# Nanobody mutations against Bacillaceae immunity protein 22

The target is immunity protein 22 of a polymorphic toxin system from Bacillaceae.

Target sequence: MNTNELRVWAEMHNIEKETIDGFWYYIKSFEEEEGEPFFEGNIDKDKLELTLNGVGLFIDAWSKDSYFQFGFDYVISYLPVIYKGQNLGTYKMFFKLDGEIFDDTFSPF

Starting nanobody, numbered sequentially: QVQLVESGGALVQPGGSLRLSCAASGFTSSHQSMSWYRQAPGKEREWVAAIISYRSYSSYEDSVKGRFTISRDDARNTVYLQMNSLKPEDTAVYYCARRDHSDDIIIIYWGQGTQVTVSS

This is the structural model for those sequences.
Amino acid sequence: MNTNELRVWAEMHNIEKETIDGFWYYIKSFEEEEGEPFFEGNIDKDKLELTLNGVGLFIDAWSKDSYFQFGFDYVISYLPVIYKGQNLGTYKMFFKLDGEIFDDTFSPF
Amino acid sequence: QVQLVESGGALVQPGGSLRLSCAASGFTSSHQSMSWYRQAPGKEREWVAAIISYRSYSSYEDSVKGRFTISRDDARNTVYLQMNSLKPEDTAVYYCARRDHSDDIIIIYWGQGTQVTVSS
């Protein structure tokens, strides 16, 4: 699959919308479970800048050693979370090639 | 210090049902996805199902769709795998797993596994 095909795939599966929606659910769920704000310093969530940075196609288990042994290739979307010019971290969403979501995570900067 | 403990594996006849449990402890955040893998004798470990930490989104390997259901009890920090209509090819050691996506390095934490045997 070339990058033009990946771009068409990402639009077909609404990757940007799913990723942005996923971020808001991730934050809400964290705050409900932990009873604490997700971000330090009482940030104003209305001022977060959320623009999809990139989409990556990954070959699973390049070697048969310990990393990424899902049994299928997948796509990762990358959503940097920007607040007043500061990168707070990156939200990532993981998709099977049929568009099904199977994982997500947030990596603080 | 981190620990995943599976339970519920048993010997069951074809067509039967089992419910597996995975209790997680020692993690700094309970907010990561949880998944089930299985490994049959002589085969590589394969992904079976996953549940995303903050939604009721669940995802399944094709051969178990419609028969297996993953669920989460956030109050108990426990993930379940309900296995219905069991077949001999479902015989495997079932592992609960949690992924840590730190610094673009993916680390998988594994439980010890629970044996499921489907046999007449």

Every structure and binding outcome here comes from computation, not measurement.

## S30→R, S33→M, Y54→M

The starting nanobody is the first template, the best design so far. Its S30 and S33 hydrogen-bond to target E34 and D103 respectively, and Y54 rests on target G22 and Y25. The mutations are predicted to impair binding severely. No reliable pose emerges to show which is responsible.

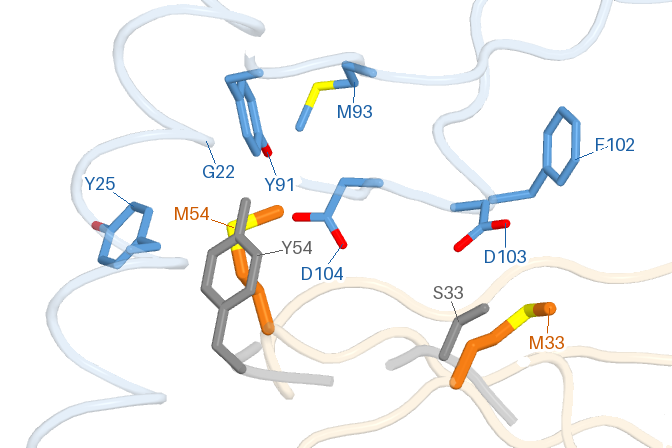
Y54→M and S33→M, with old side chains gray, new ones orange and target residues, including Y25 and D103, blue. These views use one predicted model apiece and draw its polar contacts as dashes; the text goes by what most predictions agree on, which may be fewer bonds.

## R55→F, H101→D

Binder R55 lies against target Y25, while H101 touches target F94 and T105 and hydrogen-bonds to D103. Predicted binding is essentially unchanged, so the template stays. F55 only grazes target E33, and D101 hydrogen-bonds to target T105, perhaps offsetting lost contacts.

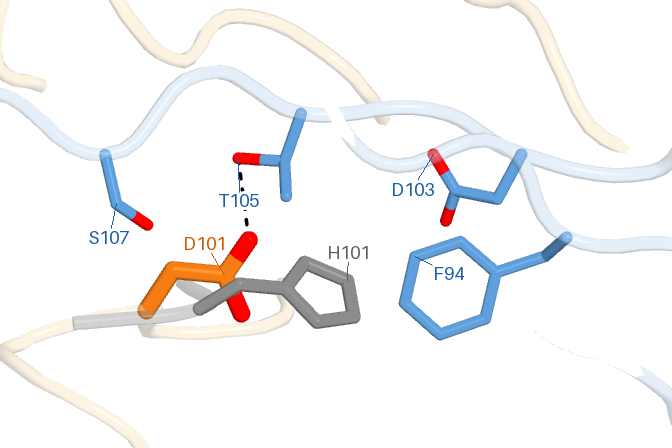
H101→D beside target F94, D103 and T105.

## S33→Y, Y57→T

Binder S33 hydrogen-bonds to target D103, and Y57 leans on target I101. This pair is predicted to impair binding, and the complex cannot be placed confidently. Tyrosine may crowd position 33, or threonine may cover I101 poorly.

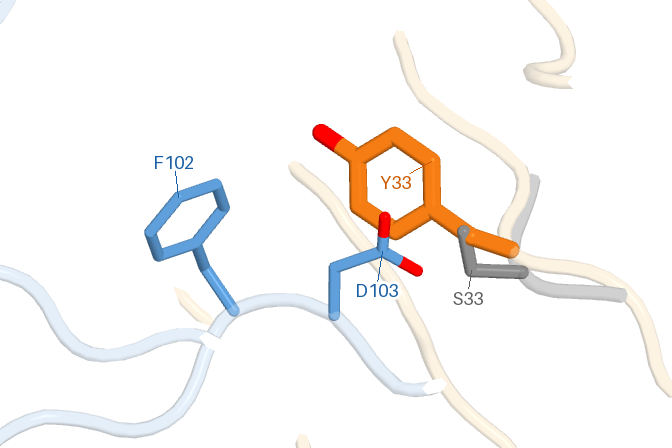
S33→Y beside target F102 and D103.

## H31→Y, I52→M, H101→Q

Binder H31 contacts target Y26, S29, F30 and E33, I52 covers target I101 through D103, and H101 meets target F94, D103 and T105. The design is predicted to bind much like the template. Y31 keeps only target E33 and Q101 moves to target K92, while M52 adds target D104, so gains may balance losses.

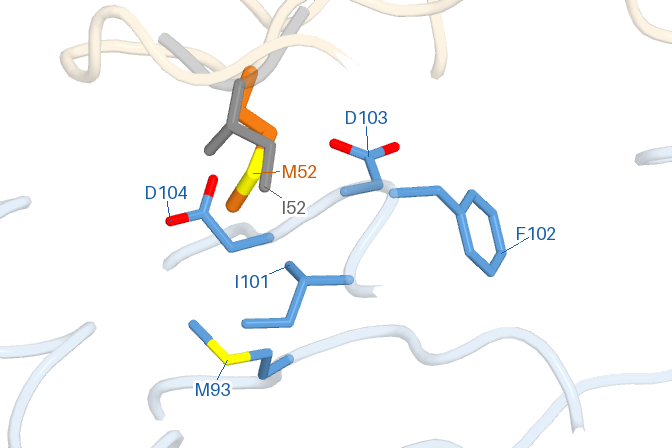
I52→M beside target I101 through D104.

## S29→Y, Q32→L, S53→R

Binder S29 brushes target F30, Q32 has no stable partner, and S53 skims target Y26, S29 and D104. The prediction shows no appreciable change in binding. Y29 settles against target F30 and R53 forms a salt bridge with target E33, but binder H31 loses its bond to E33, possibly cancelling the benefit.

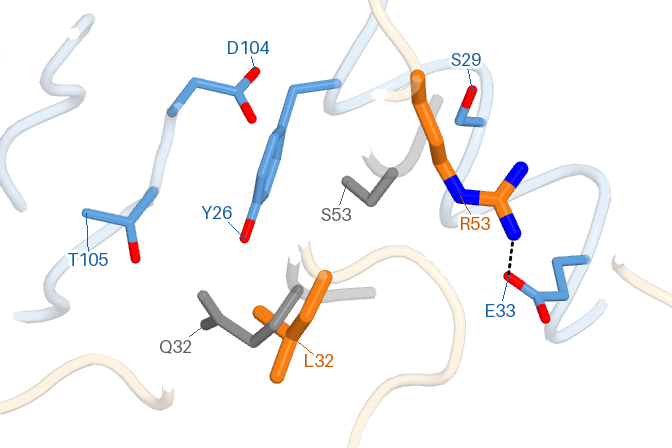
S53→R and Q32→L with target Y26, E33 and D104.

## S58→G, S59→K, D104→S

Binder S58 grazes target E100, S59 hydrogen-bonds to it and touches target F102, and binder D104 makes no lasting contact. The combination is predicted to impair binding greatly, leaving no dependable pose. Lysine complements the charge of E100 but may be too long here.

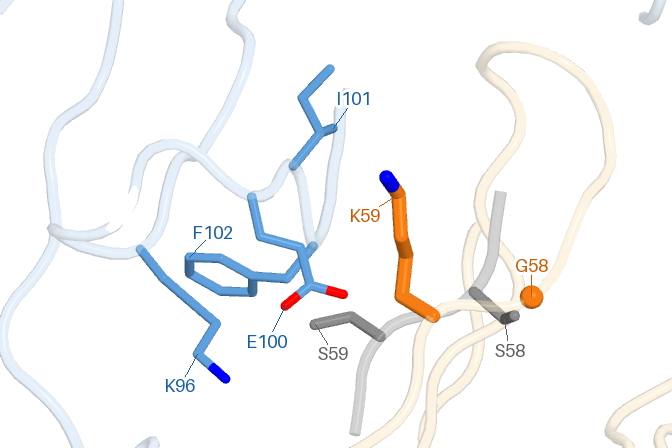
S59→K and S58→G near target K96, E100 and F102.

## S53→R, Y54→M, I106→F

Binder S53 skims target Y26, S29 and D104, Y54 rests on target G22 and Y25, and I106 brushes target Y67. Modelled binding holds level. R53 pairs with target E33, M54 preserves the tyrosine's contacts, and F106 reaches target Q69 and F94. Binder H31 again loses hydrogen bonds, which may offset these gains.

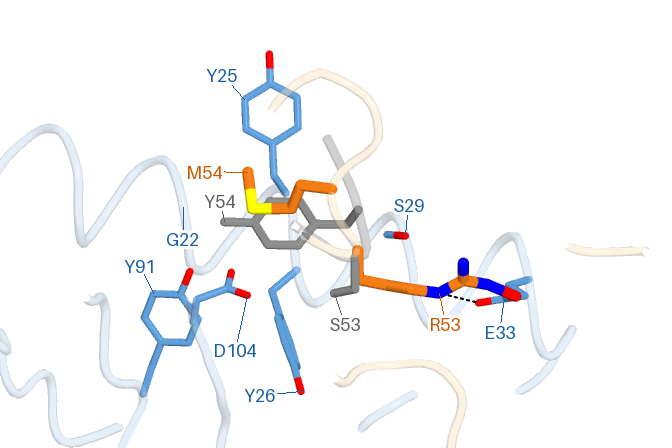
Y54→M and S53→R near target G22, Y25 and E33.

## S58→D, S59→M, I106→L

Binder S59 engages target E100 and F102, while S58 and I106 lightly touch target E100 and Y67 respectively. These mutations are predicted to impair binding sharply, and the pose is uncertain. Bulk at 59 is a plausible cause, as is repulsion between D58 and target E100.

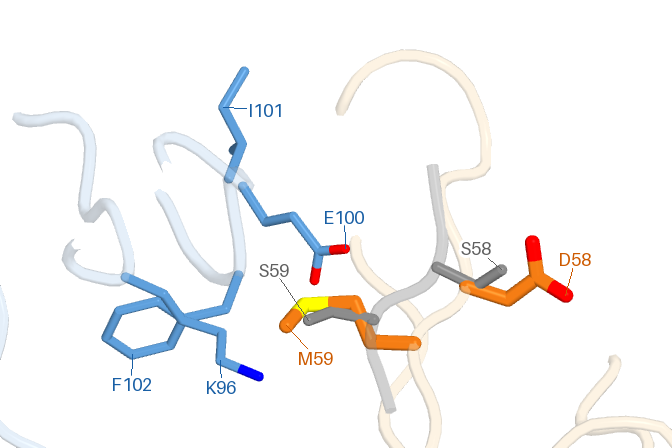
S59→M and S58→D near target E100, I101 and F102.

## S59→Y, H101→L

Both original binder residues make hydrogen bonds, S59 to target E100 and H101 to target D103. Replacing them is predicted to impair binding heavily. No trustworthy complex results, but tyrosine may not fit, and leucine's side chain cannot hydrogen-bond.

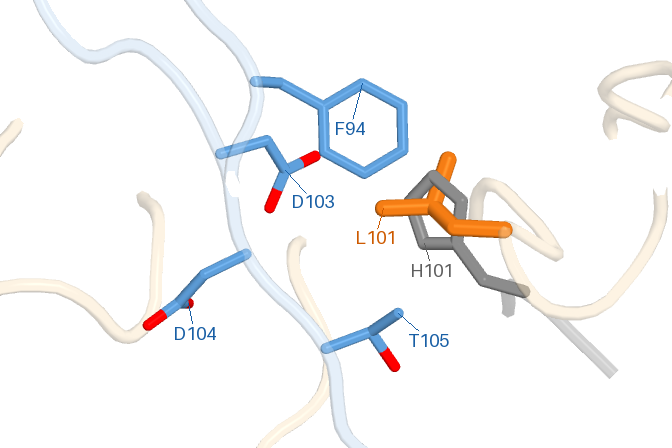
H101→L beside target F94, D103 and T105.

## R55→G, I106→P

Binder R55 in CDR2 lies against target Y25, and I106 in CDR3 just reaches target Y67. The pair is predicted to improve binding, and this design becomes the template.

G55 has no stable partner, but binder S56 takes over target Y25, I52 gains target D104, and Y54 trades target G22 for E33. The P106 backbone hydrogen-bonds to target Y67. Glycine may let CDR2 resettle while proline stiffens CDR3, though neither effect is isolated.

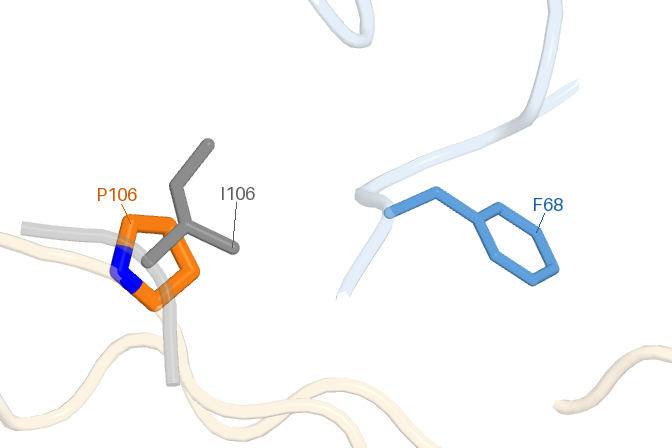
I106→P beside target F68.

## Y54→Q, Y57→F, S59→R

In the new template, Y54 covers target S29, F30 and E33, and Y57 touches target G22 and I101. S59 meets target E100 and hydrogen-bonds to the I101 backbone. The design is predicted to impair binding drastically and has no credible pose. A larger residue at 59 is again suspect, although losing the Y54 ring could contribute.

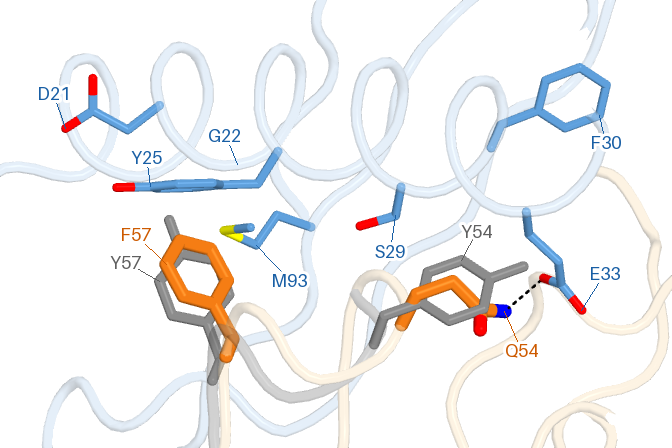
Y54→Q and Y57→F near target G22, S29, F30 and E33.

## H31→W, S56→V, I108→L

Binder H31, S56 and I108 touch target F30, Y25 and Q69 respectively. Binding is predicted to stay about the same. V56 keeps its partner, W31 disengages and L108 only skims target Y67 and Q69, suggesting that the contacts at 31 and 108 contribute little.

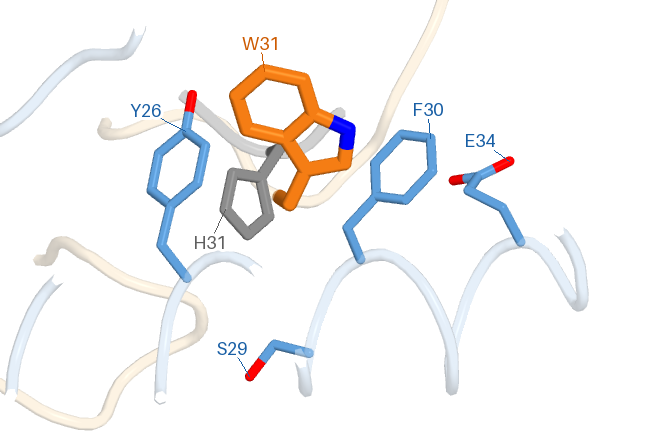
H31→W near target Y26, F30 and E34.

## H31→F, S33→A, S53→A

Binder H31 touches target F30, while S33 and S53 hydrogen-bond to target D103 and D104 respectively. The predicted effect on binding is neutral. In a shifted pose, F31 covers target Y26, S29 and F30, A33 sits against target D103, and A53 touches target Y26 while its backbone bonds to target D104. These contacts may compensate for the missing hydroxyls.

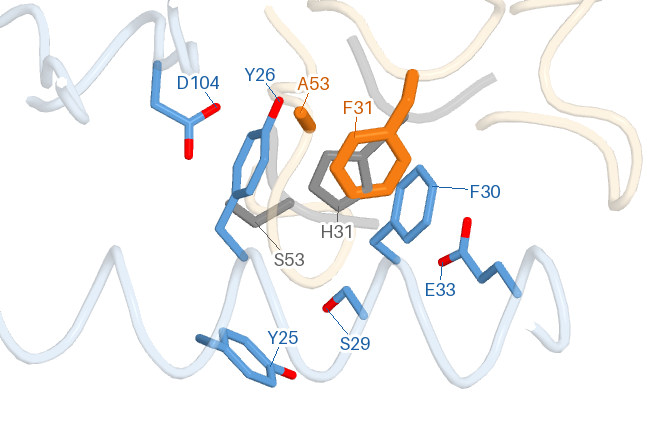
H31→F and S53→A near target Y26, F30 and D104.

## S30→R, S56→E

Binder S30 hydrogen-bonds to target E34, and S56 rests on target Y25. Computed binding remains comparable to the template's. R30 lies against target F30 instead, and E56 retains Y25, so both positions appear tolerant.

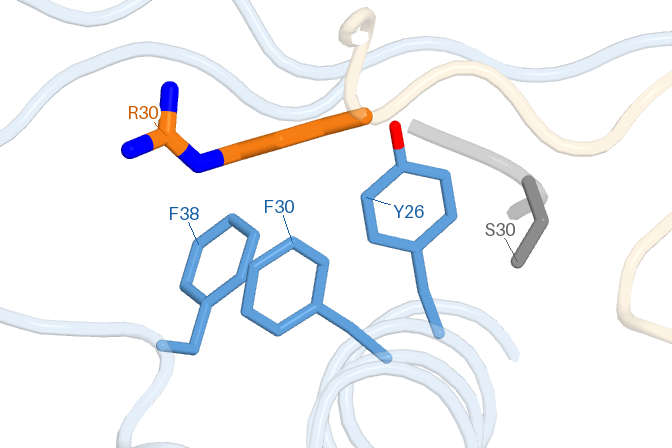
S30→R near target Y26, F30 and F38, with the old binder laid onto the new pose.

## H31→M, S59→Y

Binder H31 contacts target F30, and S59 contacts target E100 and the I101 backbone. Together the mutations are predicted to impair binding severely, with no reliable pose. Since position 31 accepts other large residues, tyrosine at 59 is the likelier cause.

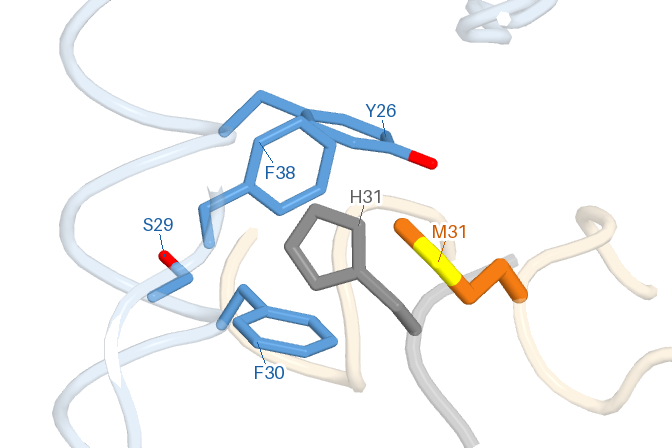
H31→M near target Y26, S29 and F30.

## H31→F, S33→A, I107→K

Binder H31 touches target F30, S33 hydrogen-bonds to target D103, and I107 has no stable partner. The combination is predicted to improve binding greatly and becomes the template.

A33 sits against target D103, while neither F31 nor K107 makes a lasting contact. Elsewhere, binder S53 gains a backbone hydrogen bond to target D104, Y54 reaches target Y26, and framework R72 forms a salt bridge with target E33. The earlier design with F31 and A33 was neutral, so adding K107 or keeping S53 may matter. Lysine could suit this acidic surface, but the mutated residues' own contacts do not explain the gain.

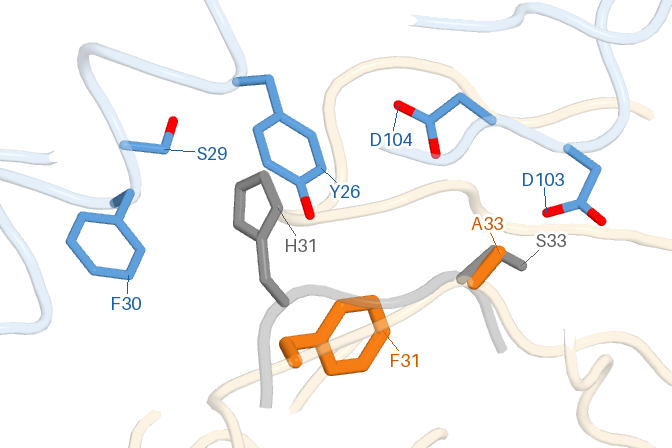
H31→F and S33→A near target F30, D103 and D104.

## What the target wants from a binder

The best design overall carries H31→F, S33→A, R55→G, I106→P and I107→K. It is predicted to bind far better than the starting nanobody, with moderate confidence in the modelled interface.

Final sequence: QVQLVESGGALVQPGGSLRLSCAASGFTSSFQAMSWYRQAPGKEREWVAAIISYGSYSSYEDSVKGRFTISRDDARNTVYLQMNSLKPEDTAVYYCARRDHSDDIPKIYWGQGTQVTVSS

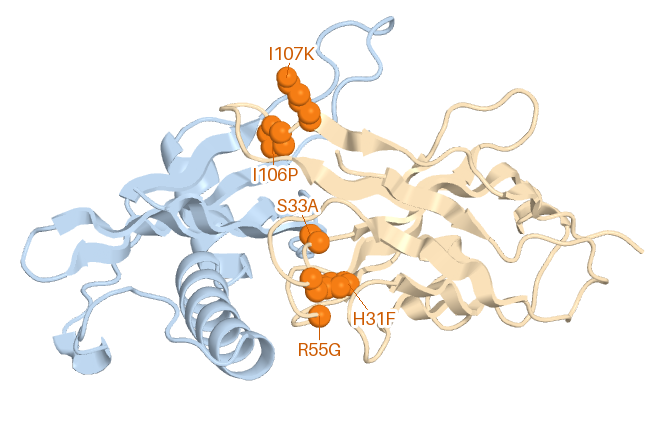
The final complex, with the target pale blue, the binder pale orange and side chains that differ from the start as orange spheres.

The predictions favor a close fit along target E100 through T105. Binder A50, I52 and Y57 supply nonpolar packing there, while S53, S59 and H101 supply hydrogen bonds. Position 59 appears to need a small residue such as serine: every design that enlarges it fares far worse, although each also carries other mutations. Position 33 likewise appears to suit serine or alanine rather than methionine or tyrosine.

On the target's helix, binder Y54 and S56 provide packing and tolerate some substitution. Framework R72 and R76 pair with target E33, and K65 with target E100. Binder Y37, W47 and CDR3 cover the aromatic target loop containing F68, F70 and F72.

The predictions favor keeping G55 with P106, and F31 and A33 with K107, as sets whose individual contributions are unresolved. They argue against bulk at binder positions 33 and 59, and show no net benefit in designs that add contacts through larger residues at 29, 52 or 53.